# A nanobody against a DUF1330 domain-containing protein

The surface covered by the nanobody on its target, a DUF1330 domain-containing protein, was largely helical, bordered by loop and strand residues, and mixed acidic side chains with nonpolar patches. All structures here were modelled, and every effect on binding is an estimate that has not been tested at the bench.

Target sequence: MTQTNAIILSFDADKAEEFERLFEKEVLPLWRRFKAEGKFVSASLTPVQDGNQGKRGVRDYILHVEVPSMSEHEAFDTNPDFTRFLPKAQEMQVAEPLVFLGQTLFQV

Starting nanobody: QLQLVESGGGLVQAGGSLRLSCTASGSTYLMGWFRQGPGKEREFVAYITSSDGTTYYADSVKGRFTISRDNAKNTLYLQMNSLKSEDTAVYYCAALIRPGWGWFVWGKGTRVTVSS

A model of the two together, with the target as the first chain:
Amino acid sequence: MTQTNAIILSFDADKAEEFERLFEKEVLPLWRRFKAEGKFVSASLTPVQDGNQGKRGVRDYILHVEVPSMSEHEAFDTNPDFTRFLPKAQEMQVAEPLVFLGQTLFQV
Amino acid sequence: QLQLVESGGGLVQAGGSLRLSCTASGSTYLMGWFRQGPGKEREFVAYITSSDGTTYYADSVKGRFTISRDNAKNTLYLQMNSLKSEDTAVYYCAALIRPGWGWFVWGKGTRVTVSS
């Protein structure tokens, strides 16, 4: 069974474009490498366009990663490129992320 | 809320050694050290995983610094040897509580000054 990490990220809307550029520069190459090495089954970052339209000045994102096991998850979390990126992103976030981890029951 | 309390900073001569400590008030997924030198951005120093104790180091400190953890005391250590003036900084303990896009929790920092 694979594992899902599903995360809701909330950013200052004024900094959303800066966050997206930083992510593309510093994280997306690492995502591509992990996918190519078979350490990620899939990964995506999606700006929320509709839903619980909750707060002015806040941009929400859906982050979804599927991994073969927890060890691949830990390998990404401890990669120096990611751990260097994460504090920079935190400065643009307006709240702690909502994080959901689980074993994938069904997948096509 | 998780709280991190650092200690052990001080004034030390170049070539000397210093040991920093950080006590966490609860469970962590990943703990580590960052530092911010005068006029510089905060930078990664070292971290250790809670799962199996795997360590990672910035290139600038490899071979000189050792990170370790005492799980019974919930305490993180940084042994700093062969200190250089470039190591002068405020050292921050940092932790992630959960895997994935964790939220860094930061300590207040402890100052290390390396003099010639």

Numbering runs sequentially along each chain, without an antibody scheme. Each design made one or two swaps in the best nanobody so far, the incumbent, and these were carried forward only if it improved on that incumbent.

## The three binding loops

Swapping tyrosine 29 to phenylalanine and leucine 30 to lysine, both in CDR1, had a negative predicted effect. Tyr29 had hydrogen-bonded to target Asp77, which phenylalanine cannot do, while Leu30 had only grazed the surface. The design could not be placed reliably, leaving the cause uncertain.

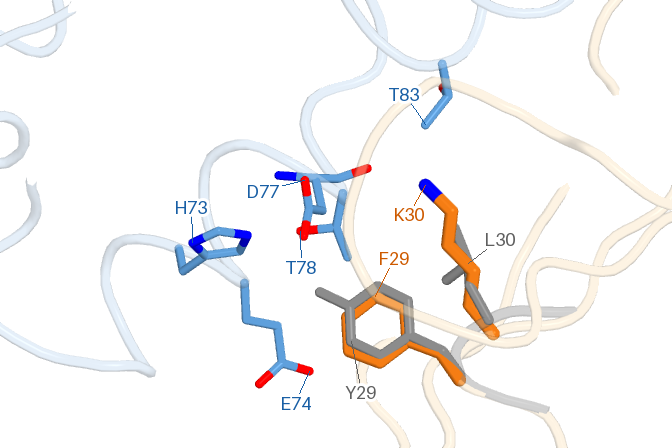
Tyrosine 29 to phenylalanine and leucine 30 to lysine, overlaid on the earlier pose, with old side chains gray, new ones orange, and target residues including Asp77 and Thr78 blue. In every panel, a dashed line is a polar contact in that particular model; some don't hold up in repeat predictions, and the text doesn't count them.

Serine 50 to glycine in CDR2, with tryptophan 103 to tyrosine in CDR3, left predicted binding about unchanged. Position 50 made no lasting contact either way, and the smaller ring at 103 covered the same target residues: Gln90, Gln93, Ala95, Glu96 and Pro97. Neither swap was kept.

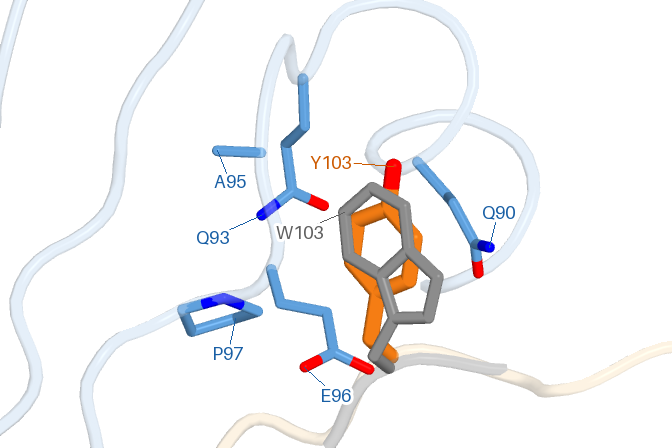
Tryptophan 103 to tyrosine, beside target Gln90, Gln93 and Pro97.

With glycine 100 to arginine and phenylalanine 104 to serine in CDR3, the design underperformed in silico. The Gly100 backbone had bonded to target His73 and Asp77, and Phe104 had rested on target Leu86 and Pro87. No dependable arrangement emerged; either the added charge or the lost ring could have been responsible.

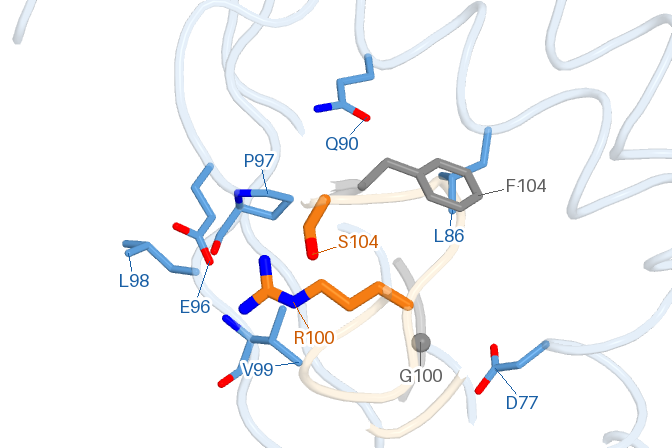
Glycine 100 to arginine and phenylalanine 104 to serine, overlaid on the earlier pose near target Asp77 and Leu86.

Leucine 96 to proline and glycine 102 to glutamate made binding less likely, by the model. Leu96 had leaned on target Leu86, which Gly102 only brushed. Both swaps restrict the backbone and may have distorted CDR3, though the complex was too uncertain to tell.

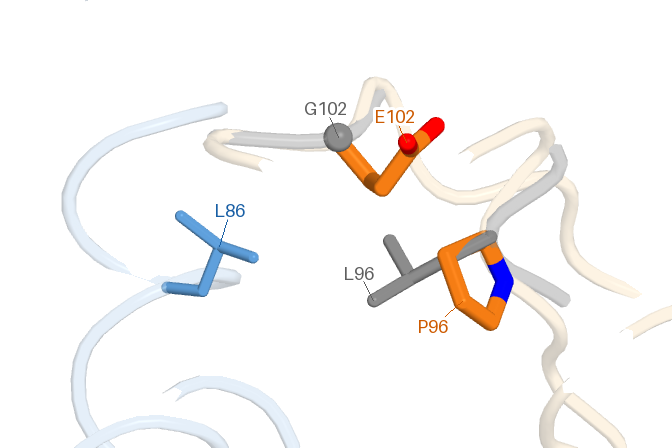
Leucine 96 to proline and glycine 102 to glutamate, near target Leu86.

For tryptophan 103 to glutamate alone, the predicted effect was negative. A broad ring lying against target Glu96 and Pro97 gave way to an acid, and the model found no convincing placement. Lost packing and charge repulsion were both plausible causes.

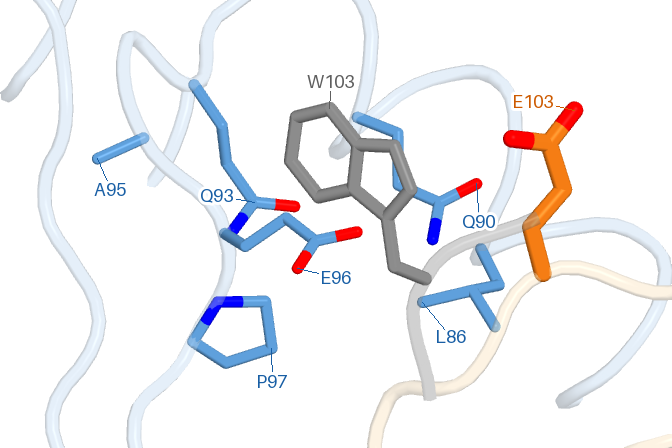
Tryptophan 103 to glutamate, beside target Gln90, Glu96 and Pro97.

## CDR3 and the adjoining helices and strands

When glycine 100 was swapped to leucine, the modelled interface improved, giving a new incumbent. Leu100 kept the backbone bond to target Asp77, lost that to His73, and added packing against target Asn5, Met70, His73, Val99 and Leu101. Covering this partly nonpolar patch apparently outweighed losses elsewhere, including the hold of binder Tyr29 on Asp77.

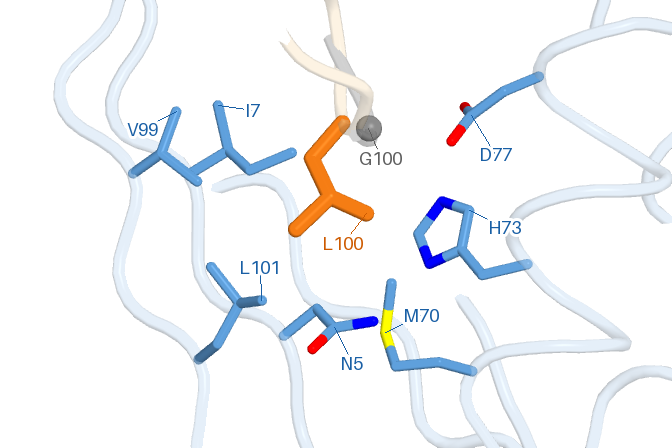
Glycine 100 to leucine, among target Met70, His73, Val99 and Leu101.

A design combining threonine 49 to valine in CDR2 with tryptophan 101 to proline outperformed the incumbent in silico and replaced it. Valine, like threonine, lay against target Thr78. Trp101 had reached into a hydrophobic cluster including target Ile7, Phe19, Leu63 and Phe82, whereas proline sat on target Met70, His73 and Val99. Binder Tyr29 also regained its bond to Asp77. Deep burial thus seemed unnecessary, although neither swap could be credited separately.

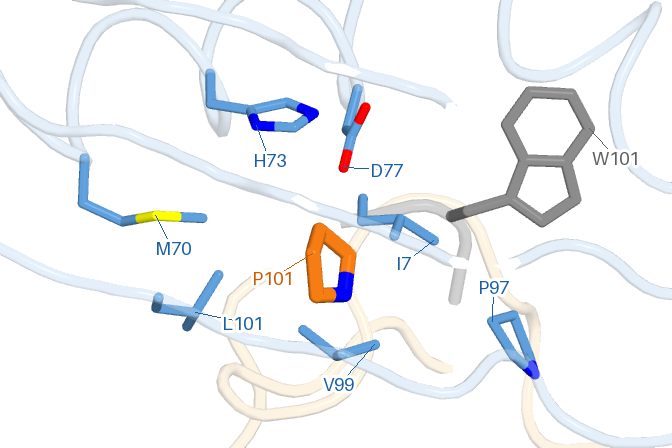
Tryptophan 101 to proline, near target Met70, His73 and Val99.

Returning proline 101 to tryptophan, together with tryptophan 103 to tyrosine, had a strongly negative predicted effect. Trp101 re-entered the cluster, the nanobody shifted, and Tyr29 lost target Glu74 and Asp77. Since Tyr103 kept most contacts and had been tolerated earlier, position 101 was the likelier cause.

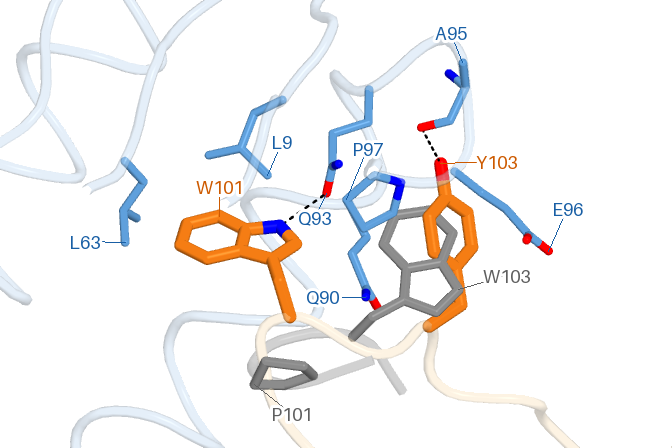
Proline 101 to tryptophan and tryptophan 103 to tyrosine, with target Leu9, Leu63 and Gln93.

Arginine 98 to proline, paired with tryptophan 103 to tyrosine, left the nanobody far less likely to bind, by the model. Arg98, initially paired with target Glu96, formed a salt bridge with target Glu74 in the incumbent. Proline removes that charge and stiffens the loop, but no trustworthy structure was available to confirm either explanation.

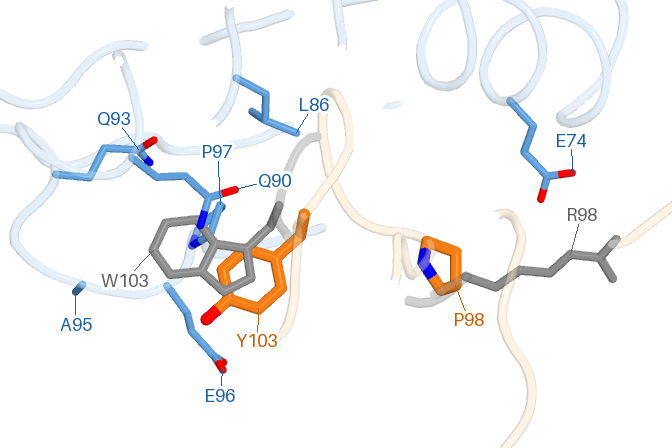
Arginine 98 to proline and tryptophan 103 to tyrosine, overlaid on the earlier pose near target Glu74 and Gln90.

The modelled interface deteriorated sharply on swapping tryptophan 103 to glutamine. Glutamine still touched target Gln90 and Pro97 and hydrogen-bonded to Gln93, but gave up Ala95 and Glu96. A polar bond seemed a poor substitute for an aromatic face.

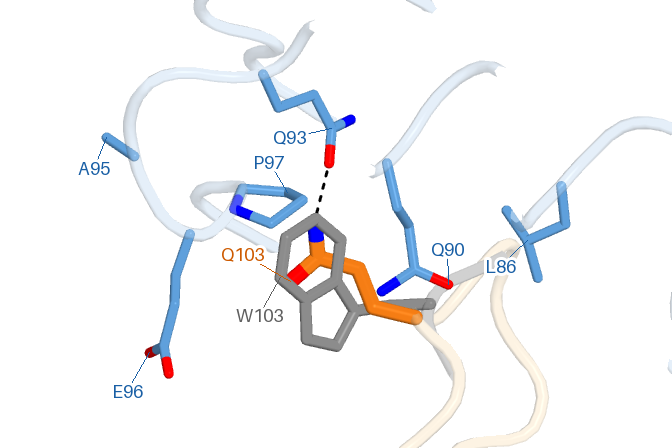
Tryptophan 103 to glutamine, beside target Gln90, Gln93 and Pro97.

## The helical face from target Glu74 to Pro87

Tyrosine 56 to isoleucine, at the edge of CDR2, and phenylalanine 104 to valine together underperformed badly in silico. Tyr56 had covered target Pro80, and Phe104 target Thr83, Leu86 and Pro87. Aromatic rings stack well on proline, and shorter branched side chains may have fallen short, though the binding geometry remained unresolved.

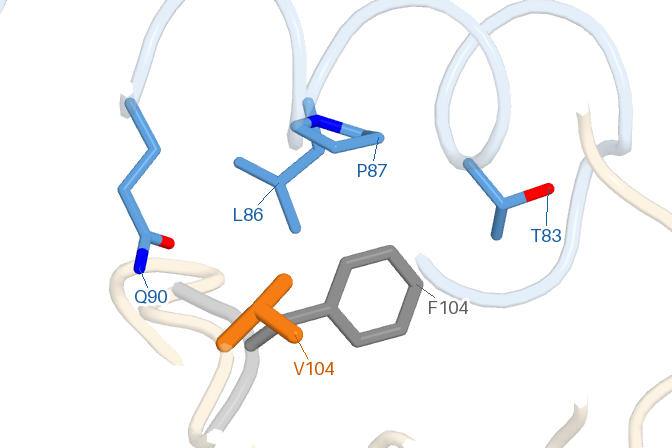
Phenylalanine 104 to valine, facing target Thr83, Leu86 and Pro87.

The predicted effect of tyrosine 29 to histidine was negative. Histidine stayed against target Glu74 and Thr78 but lost both packing and hydrogen bonding with Asp77, perhaps through its shorter reach. The backbone bond from binder Gly102 to that aspartate also disappeared.

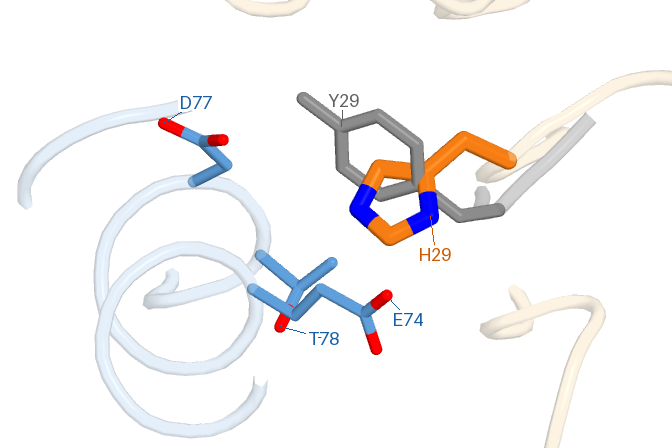
Tyrosine 29 to histidine, beside target Glu74, Asp77 and Thr78.

With tyrosine 47 to leucine, at the start of CDR2, and proline 99 to valine, the modelled interface deteriorated greatly. Leucine still met target Thr83 but had no hydroxyl to bond to the Thr78 backbone, and binder Tyr29 lost target Glu74 and Asp77. The valine's new packing on target Met70 and Glu74 evidently did not compensate.

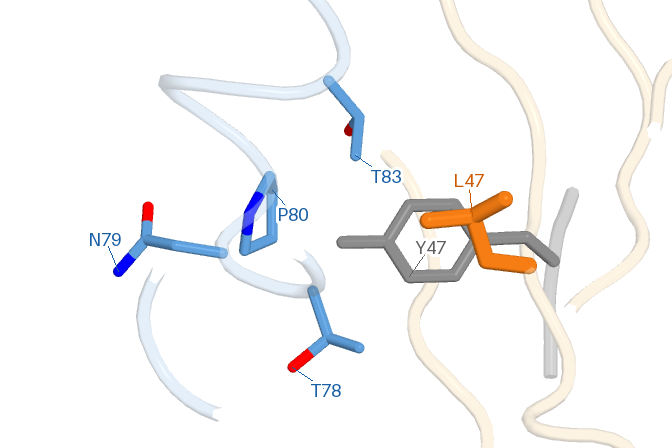
Tyrosine 47 to leucine, near target Thr78 and Thr83.

Tyrosine 47 to aspartate and leucine 96 to valine made binding much less likely, by the model. Aspartate bonded to target Thr83 instead of the Thr78 backbone, and valine lost leucine's contact with target Asp77. The nanobody moved and its Tyr29 also left Asp77, suggesting that the shorter pair could not support the earlier orientation.

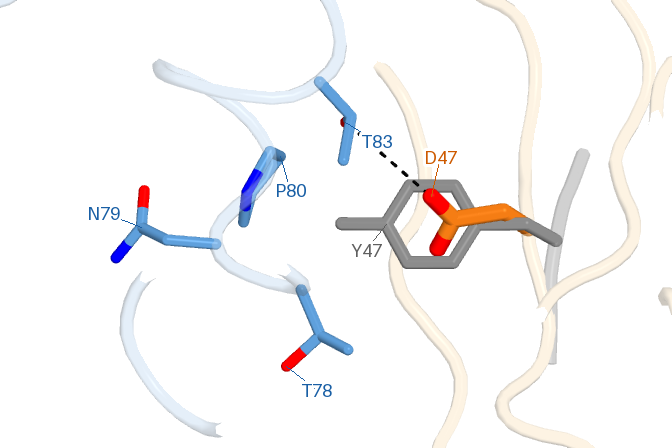
Tyrosine 47 to aspartate, near target Thr78, Pro80 and Thr83.

## Around target Pro97, Glu74 and Thr78

Proline 99 to serine, with tryptophan 103 to tyrosine, had a positive predicted effect, and this design became the incumbent. Serine, like proline, merely skimmed target Val99, while tyrosine retained all of tryptophan's partners except Ala95. Binder Leu96 and Leu100 gained contact with target Leu86 and Pro97, respectively. A more flexible loop may have settled better, but contacts at the swapped positions did not explain the gain.

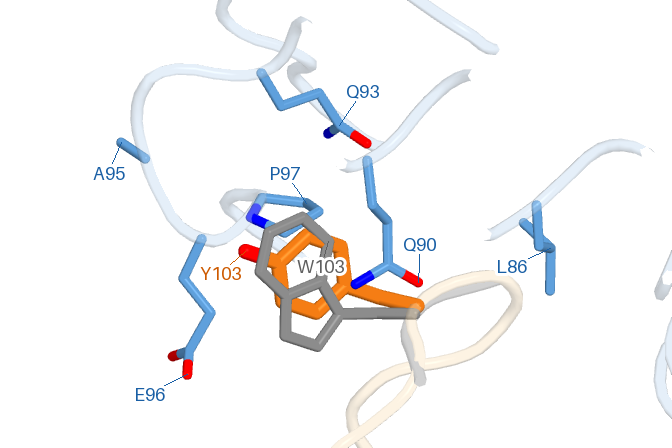
Tryptophan 103 to tyrosine, beside target Gln90, Gln93, Glu96 and Pro97.

The design carrying tyrosine 29 to histidine and tyrosine 47 to histidine underperformed in silico. His29 touched only target Glu74, and His47 kept a bond to target Thr83 and met Pro80 but lost Thr78. Both sites appeared to suit tyrosine's longer reach, although their effects were not separated here.

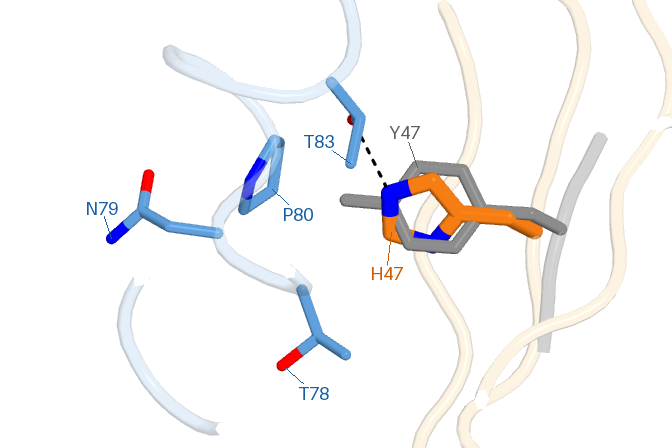
Tyrosine 47 to histidine, near target Thr78, Pro80 and Thr83.

Swapping arginine 98 to leucine caused the modelled interface to deteriorate severely. Arginine's salt bridge with target Glu74 and packing on Met70 vanished, and leucine lay on target Pro97 and Val99 in a shifted complex. The charge pair had probably helped orient CDR3.

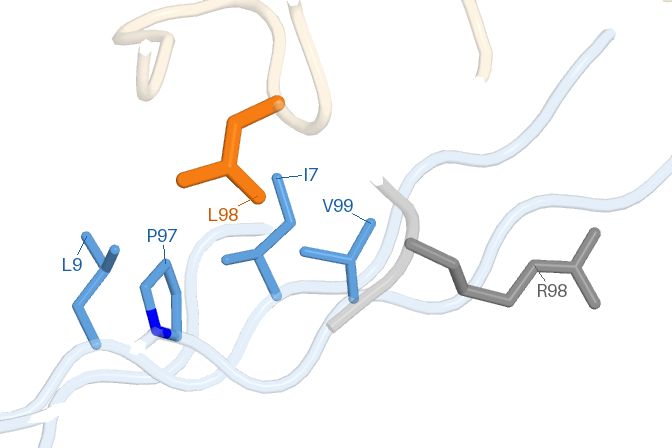
Arginine 98 to leucine, with the old binder overlaid on the new pose near target Pro97 and Val99.

For valine 49 to alanine, the predicted effect was strongly negative. Alanine no longer held contact with target Thr78, and binder Leu96 lost target Leu86, although binder Tyr47 gained target Pro80. Threonine and valine had both reached Thr78, so the site seemed to need more bulk than a methyl group.

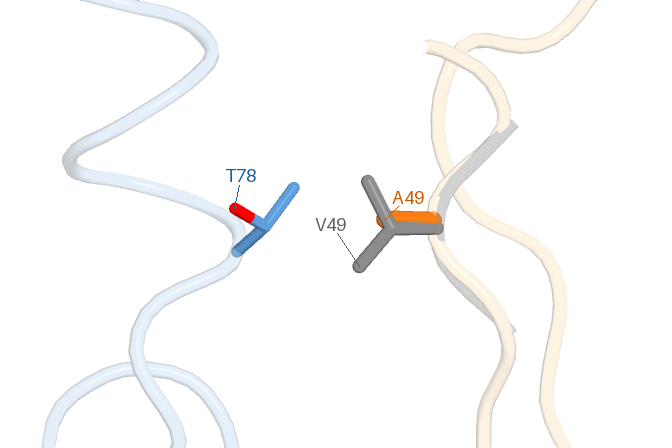
Valine 49 to alanine, opposite target Thr78.

## The interface as a whole

The best design far outperformed the starting nanobody in silico. It carried threonine 49 to valine, proline 99 to serine, glycine 100 to leucine, tryptophan 101 to proline and tryptophan 103 to tyrosine.

Its sequence: QLQLVESGGGLVQAGGSLRLSCTASGSTYLMGWFRQGPGKEREFVAYIVSSDGTTYYADSVKGRFTISRDNAKNTLYLQMNSLKSEDTAVYYCAALIRSLPGYFVWGKGTRVTVSS

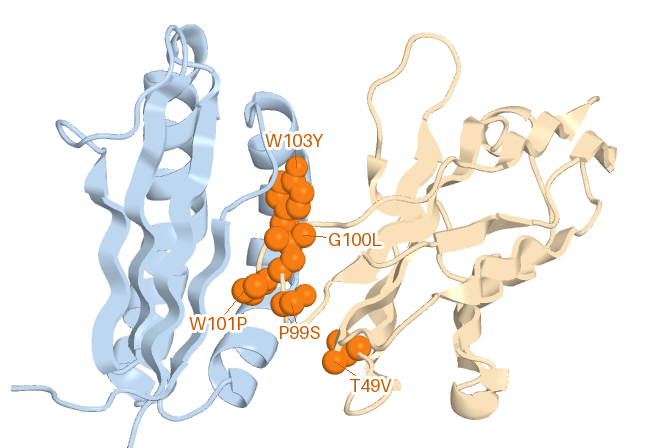
The final complex, with the target pale blue, the binder pale orange and side chains differing from the start as orange spheres.

Along the helical face, the predictions favored tyrosines at binder positions 29 and 47, long enough to hydrogen-bond to target Asp77 and the Thr78 backbone. They also favored valine at 49 against Thr78, and arginine at 98 opposite target Glu74. Binder Tyr56, Leu96 and Phe104 supplied packing on target Pro80, Leu86 and Pro87, though they were only changed in paired swaps.

In CDR3, the models preferred leucine at 100, a compact proline at 101 and an aromatic ring at 103 spanning target Gln90 to Pro97. They argued against shortening the side chains at 29, 47 and 49, removing the charge at 98, or placing glutamate or glutamine at 103, and probably against burying a tryptophan at 101.